Researcher: The target is a tetratricopeptide repeat protein from Streptomyces: MLSRHNLASALARQGEHAEAARLLQQALDDHARVLGVTHPHTLASRDSLGLALDAMGEHAEAVRLHRQTLDDRIRVLGSNHPATSTSRHILASALARMGEREEAVRLATTDPR

The starting antibody Fv, numbered sequentially along each chain, is: VH: QVQLTESGPGLVAPSQSLSITCTVSGFSLTDFGVHWVRQPPGKGLEWLVVIDQGGKTSYNSALKSRLSISKDNSKSQVFLKMNSLQTDDTAMYYCARKFAMDYWGQGTTLTVSS VL: DIELTQSPATLSVTPGDSVSLSCRASQSVGRFLHWYQQKSHESPRLLIKYASSLESGIPSRFSGSGSGTDFTLSINSVETEDFGMYFCQQNYQKSLTFGGGTKLEIK

Modelled complex:
């Protein structure tokens, strides 16, 4: 049985990024309300929403979402946690597509991995 | 220098079909979707249809039976067809790009009149 | 379809005034609410996307707020080039809709 998040991931793999983003926005809103804004499922939905928006050229909004997720993971899990390192890479990739190369490089070189 | 340019027939008779073309430059149709939006004289904006970067389509539910959209990625062109035109289809027709519509064409006027 | 209701229909102001324009959705659209400006005889221009994100090249006197069903576009110290129509738009559903617009006019 697919959750709304898992359905959105399947749609994204099929190139249906707009529908994936809609489902992920719904999942994000529901998870934040029920589980809290920094719950792992909430953070996962926000990351996936950023990826779907980035695939449609919404790079600035993707960067906003990925910064929020990185900041939350640093606060909850710490700078050296593997999930926090993943957030840095995702944010760096989004910044590079937006043309913010200097910040993207700084994030990539501070990653303990 | 993203640009979208609409071209169409200008004047058509009732019951005919509309065919209009959006020609794009400064980006690839494989990267971003394109919408059609119309505006009757002195009135608001009405969204018609989108074709996404992968060719998937979504239509205004009230107009779906009369609309079709297609594209040719290699020609950088998006095509709108609307059947069974009536005088209340008289409007400015715009194309616009992306999920949040960041660039718009200047529009092309369609007048439906006997 | 999600109906977007904009109020007021017309807002008459003097340059230098600060104003707020309302957009209300018939059901939640999350943050998938965008604002456009349209001056007379021009194409719409994207101002604010995703409720509050200022589009590149748009003056900082424009701002957006809200989520869910209630959204506000604010203009701090209106300038003469700001007069025209303002539309909200949702892309939360596959059938996208625009609000009916608010006309901002000189008093």

Modeller: The structures and outcomes here are computed by a structural model, so they are plausible but untested.

Researcher: What happens with H:D52G, L:S53Q and L:N91Y together?

Modeller: The calculation strongly disfavors them, and the starting design stays as the template. There, L:S53 hydrogen-bonds to target E61, the L:N91 backbone bonds to target R22, and H:D52 grazes target G15. The candidate has no reliable placement, so the responsible mutation is unclear.

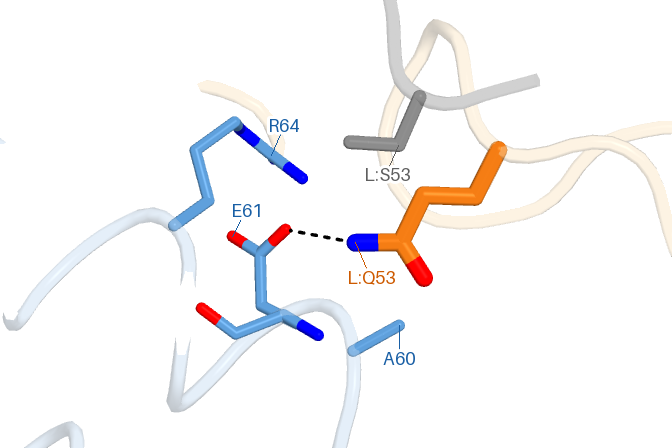
L:S53Q beside target A60, E61 and R64, with the old side chain gray, the new one orange and target residues blue. Only one of the repeated predictions is pictured each time, with dashes for its possible hydrogen bonds; only those that persist from model to model count as bonds in the text.

Researcher: And L:R31A, in CDR-L1?

Modeller: Computed binding goes up, making this the template. The arginine sat near target R64, positive against positive, whereas alanine just brushes target Q25. Relieving that repulsion probably helps, and L:Y50 also gains a hydrogen bond to target E58.

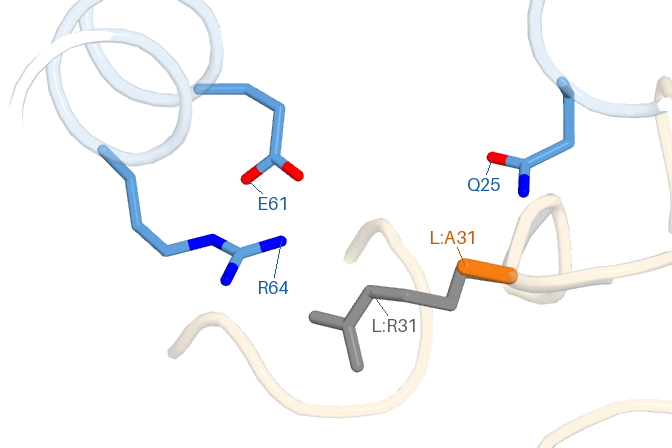
L:R31A with target Q25, E61 and R64.

Researcher: How does L:Y50K fare, in CDR-L2?

Modeller: It scores far below the template. The tyrosine lies against target L53, E58 and E61, besides bonding to E58. Lysine might seem suited to those glutamates, yet no dependable pose emerges. A flexible chain probably cannot replace the broad ring.

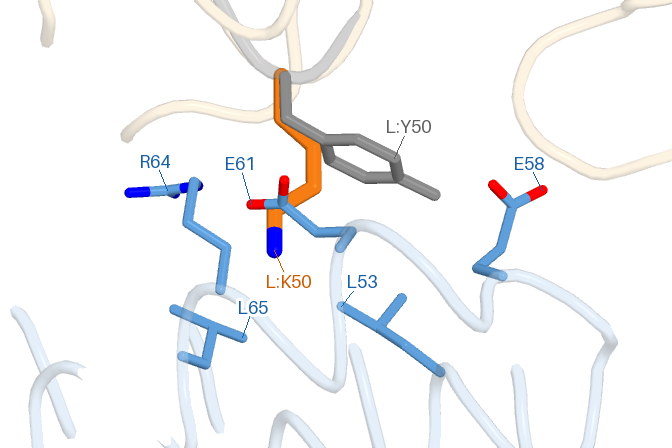
L:Y50K overlaid on the template's pose, with target L53, E58, E61, R64 and L65.

Researcher: What about H:D31V, H:Q53W and L:Y92W?

Modeller: That candidate is a much poorer predicted binder. In the template, H:D31 skims target M56 and H:Q53 hydrogen-bonds to the target A55 backbone. L:Y92 rests on target Q25 and Q26 while its backbone bonds to R22. The tryptophans may be too bulky, but the new pose is too uncertain to tell.

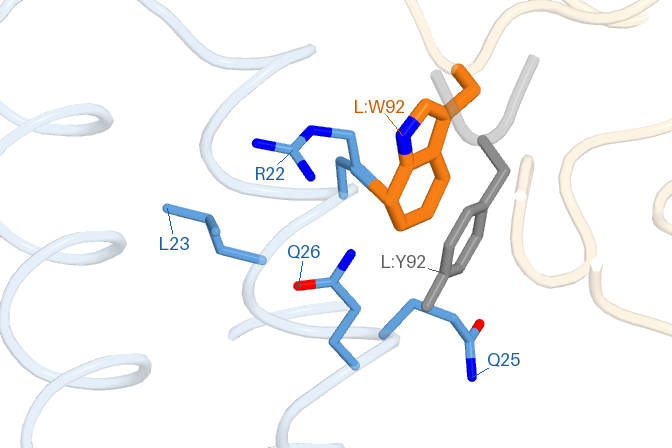
L:Y92W with target R22, L23, Q25 and Q26.

Researcher: Suppose we combine H:F32Y and L:G30S.

Modeller: Predicted binding is stronger, and both enter the template. L:G30 hardly reached target Q25 and D29, while serine's hydroxyl allows hydrogen bonds to both, with packing against Q25. H:Y32 keeps the phenylalanine's contact with target G57 but gives up M56, and L:F32 loses target L49. The serine's bonds are a plausible explanation, though neither mutation is isolated.

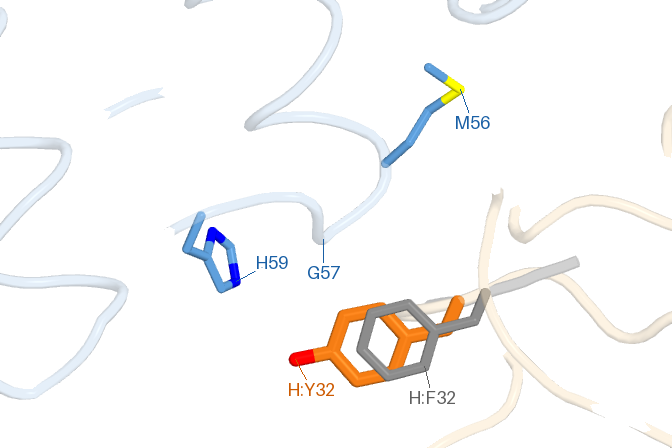
H:F32Y with target M56, G57 and H59.

Researcher: What does H:Y32W do, in CDR-H1?

Modeller: Computed binding drops sharply. Tryptophan covers target M56 as well as G57, and L:K49 gains a salt bridge to target E58. However, H:F99 loses its packing and backbone hydrogen bond with E58, and L:Y50 loses its bond there too. The larger ring seems to disturb how its neighbors meet that loop residue.

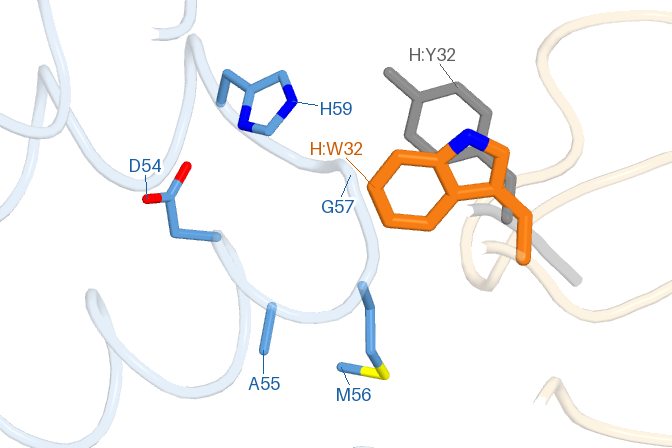
H:Y32W with target D54, A55, M56, G57 and H59.

Researcher: Take H:K56S, H:K98G and L:A31K as a set.

Modeller: The calculation favors it, so it becomes the template. At H:56, a salt bridge and packing with target E16 give way to a serine hydrogen bond. H:G98 loses the lysine's packing and backbone bond with target G57. L:K31 makes no lasting contact, lacking both alanine's brush with target Q25 and the original arginine's approach to R64.

Elsewhere, L:K49 gains a salt bridge to target E58, but H:D52 nears the like-charged target E16. H:F99 leaves target R22, and the H:F99 and H:A100 backbones stop bonding to E58. These contacts do not readily explain the gain.

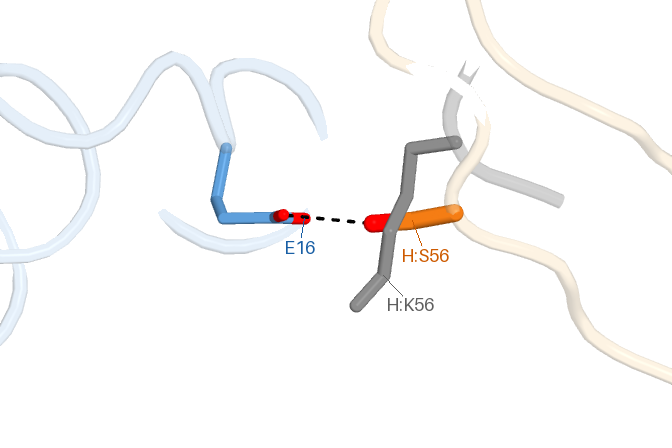
H:K56S with target E16.

Researcher: How about H:F99R with L:N91K, in the CDR3 loops?

Modeller: Predicted binding is far weaker, with no trustworthy pose. H:F99 sits on target A18, L53, M56 and E58, a largely nonpolar patch that probably suits arginine poorly. The L:N91 backbone bonds to target R22, so lysine there could bring like charges together. Either mutation could be responsible.

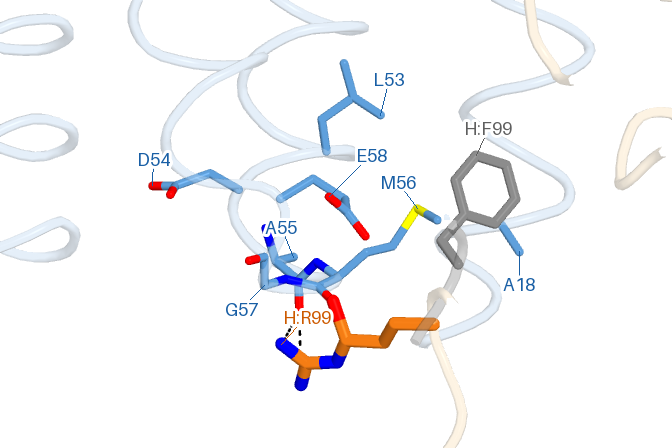
H:F99R with target A18, L53, D54, A55, M56, G57 and E58.

Researcher: And H:Y32V plus L:Y50V?

Modeller: The pair is heavily disfavored, and the binder's position becomes uncertain. Valine is short and branched, so it probably cannot match the reach of H:Y32 to target G57, or of L:Y50 across target L53, E58 and E61. Their separate effects are unknown.

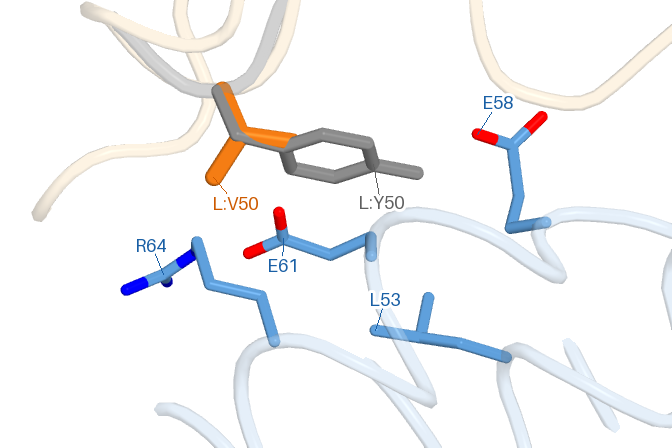
L:Y50V overlaid on the template's pose, with target L53, E58, E61 and R64.

Researcher: What does L:Y50L do alone?

Modeller: It scores well below the template and yields no convincing complex. Leucine could in principle pack against target L53, but it has neither a flat ring nor a hydroxyl for target E58. Hydrophobicity alone appears insufficient here.

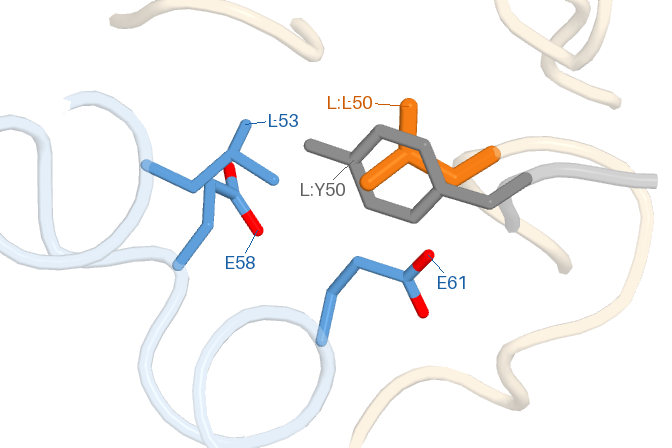
L:Y50L with target L53, E58 and E61.

Researcher: What is the prediction for H:F99M?

Modeller: Computed binding falls steeply, and the model cannot place the binder with confidence. Methionine is nonpolar too, but slimmer and more flexible. The patch around target A18, L53 and M56 seems to need phenylalanine's rigid, broad surface.

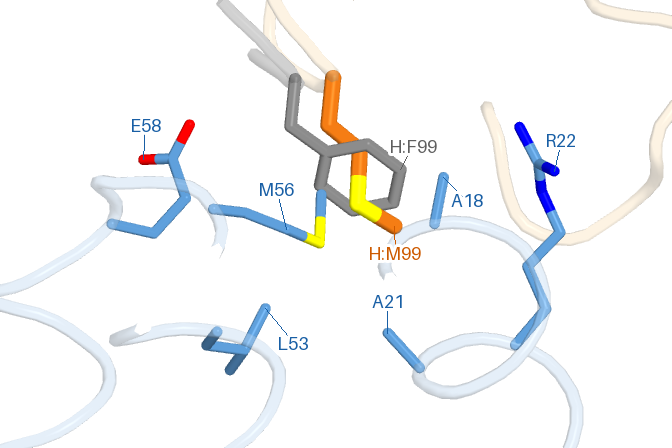
H:F99M with target A18, A21, R22, L53, M56 and E58.

Researcher: Consider H:Y32L, L:K49I and L:S53D.

Modeller: This is a poorer predicted binder. H:L32 still touches target G57. At framework position L:49, isoleucine loses the salt bridge to target E58 and only grazes E61 and R64. L:D53 leans on R64, but replaces serine's hydrogen bond to E61 with a like-charge encounter.

New hydrogen bonds join H:A100 to target E58, L:L54 to R64 and L:Y92 to Q26, while L:S30, L:Y50 and L:K94 lose some packing. The less suitable charges near the target's glutamates plausibly outweigh the gains.

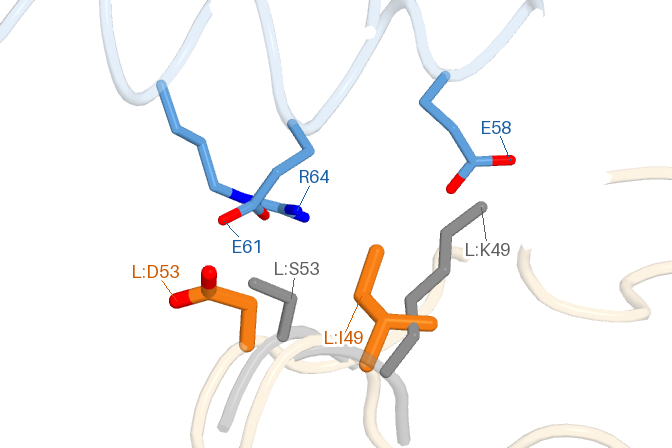
L:S53D and L:K49I with target E58, E61 and R64.

Researcher: Where do L:S30D and L:Y50F leave us?

Modeller: Far below the template in the calculation. L:D30 still rests on target Q25, but loses serine's hydrogen bonds and puts a negative charge beside target D29. L:F50 keeps the ring's packing but lacks the hydroxyl that bonds to target E58. Both changes could hurt, and a new H:A100 backbone bond to E58 does not make up for them.

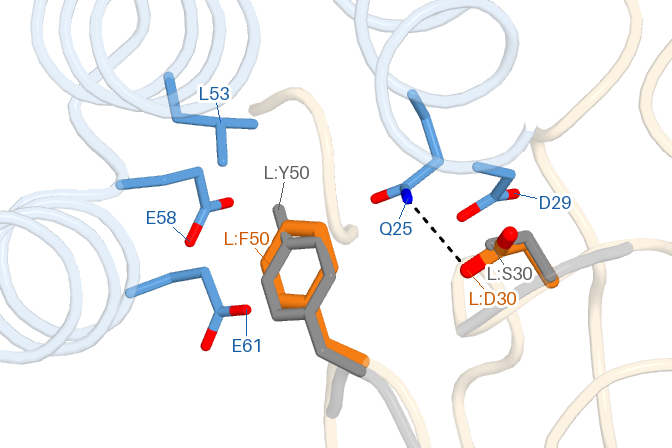
L:Y50F and L:S30D with target Q25, D29, L53, E58 and E61.

Researcher: And L:S30N with L:Y50R?

Modeller: These are strongly disfavored, leaving no credible pose. Asparagine can form hydrogen bonds but may not fit as serine does beside target Q25 and D29. Arginine complements the charge of target E58 and E61, yet may fit poorly where tyrosine lies. The individual effects cannot be separated.

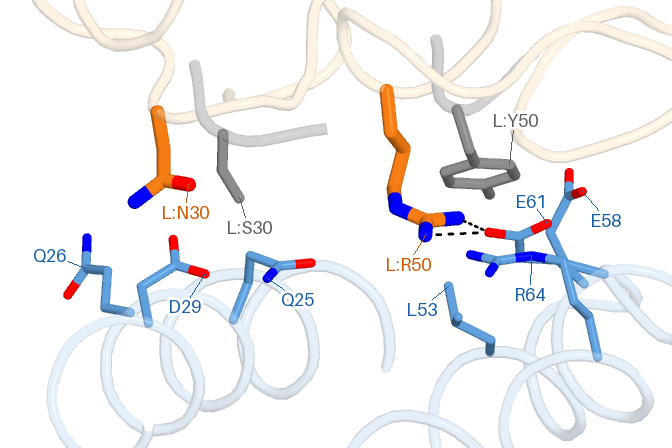
L:Y50R and L:S30N with target Q25, Q26, D29, L53, E58, E61 and R64.

Researcher: What about H:D31S and L:Y92L?

Modeller: Predicted binding is essentially unchanged, so the template stays. Either residue at H:31 only skims target A55 and M56. L:L92 keeps tyrosine's contact with target Q25, loses Q26 and gains a backbone bond to R22, while L:Q93 loses its own. Both positions appear to have some latitude.

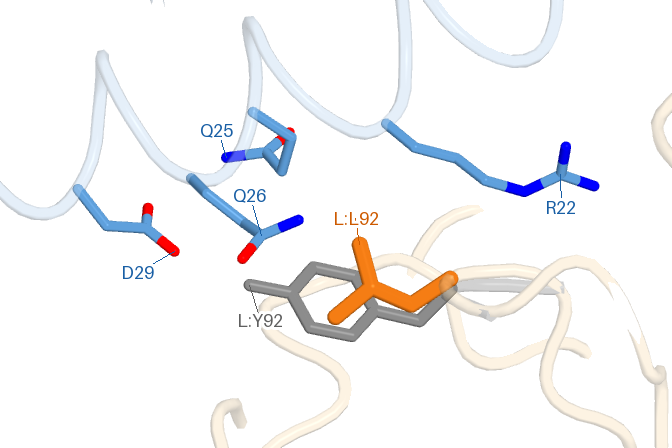
L:Y92L with target R22, Q25, Q26 and D29.

Researcher: Which design is best overall?

Modeller: The one carrying H:F32Y, H:K56S, H:K98G, L:G30S and L:R31K. It has a confidently modelled interface and is a far better predicted binder than the start.

Its sequence is: VH: QVQLTESGPGLVAPSQSLSITCTVSGFSLTDYGVHWVRQPPGKGLEWLVVIDQGGSTSYNSALKSRLSISKDNSKSQVFLKMNSLQTDDTAMYYCARGFAMDYWGQGTTLTVSS VL: DIELTQSPATLSVTPGDSVSLSCRASQSVSKFLHWYQQKSHESPRLLIKYASSLESGIPSRFSGSGSGTDFTLSINSVETEDFGMYFCQQNYQKSLTFGGGTKLEIK

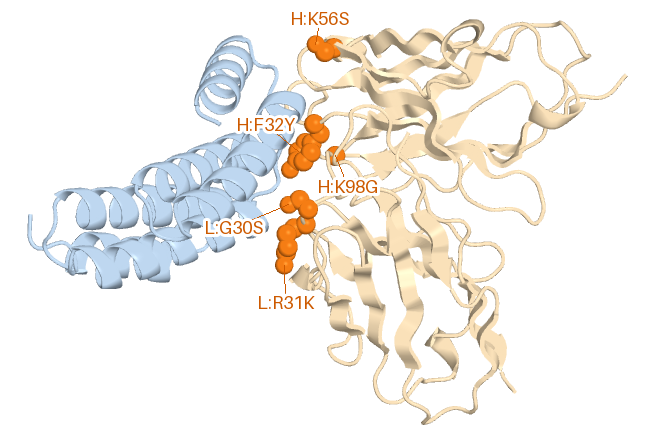
The final complex, with the target pale blue, the binder pale orange and side chains that differ from the start as orange spheres.

Researcher: What does this target want from a binder?

Modeller: The predictions most clearly favor phenylalanine at H:99, over target A18, L53 and M56, and tyrosine at L:50, against target L53, E58 and E61. Tyrosine at H:32 suits the loop at target G57.

With less direct evidence, they favor small hydroxyl side chains at L:30 for target Q25 and D29, at L:53 for E61 and at H:56 for E16, plus lysine at L:49 for E58. Throughout the successive templates, L:F32 packs on the target helix around A21 to Q25, and CDR-L3 backbone bonds hold target R22.

They argue against replacing the rings at H:99 and L:50 with nonaromatic side chains, or enlarging H:32 to tryptophan. They also disfavor arginine at L:31 near target R64, and probably acidic residues facing target D29 or E61.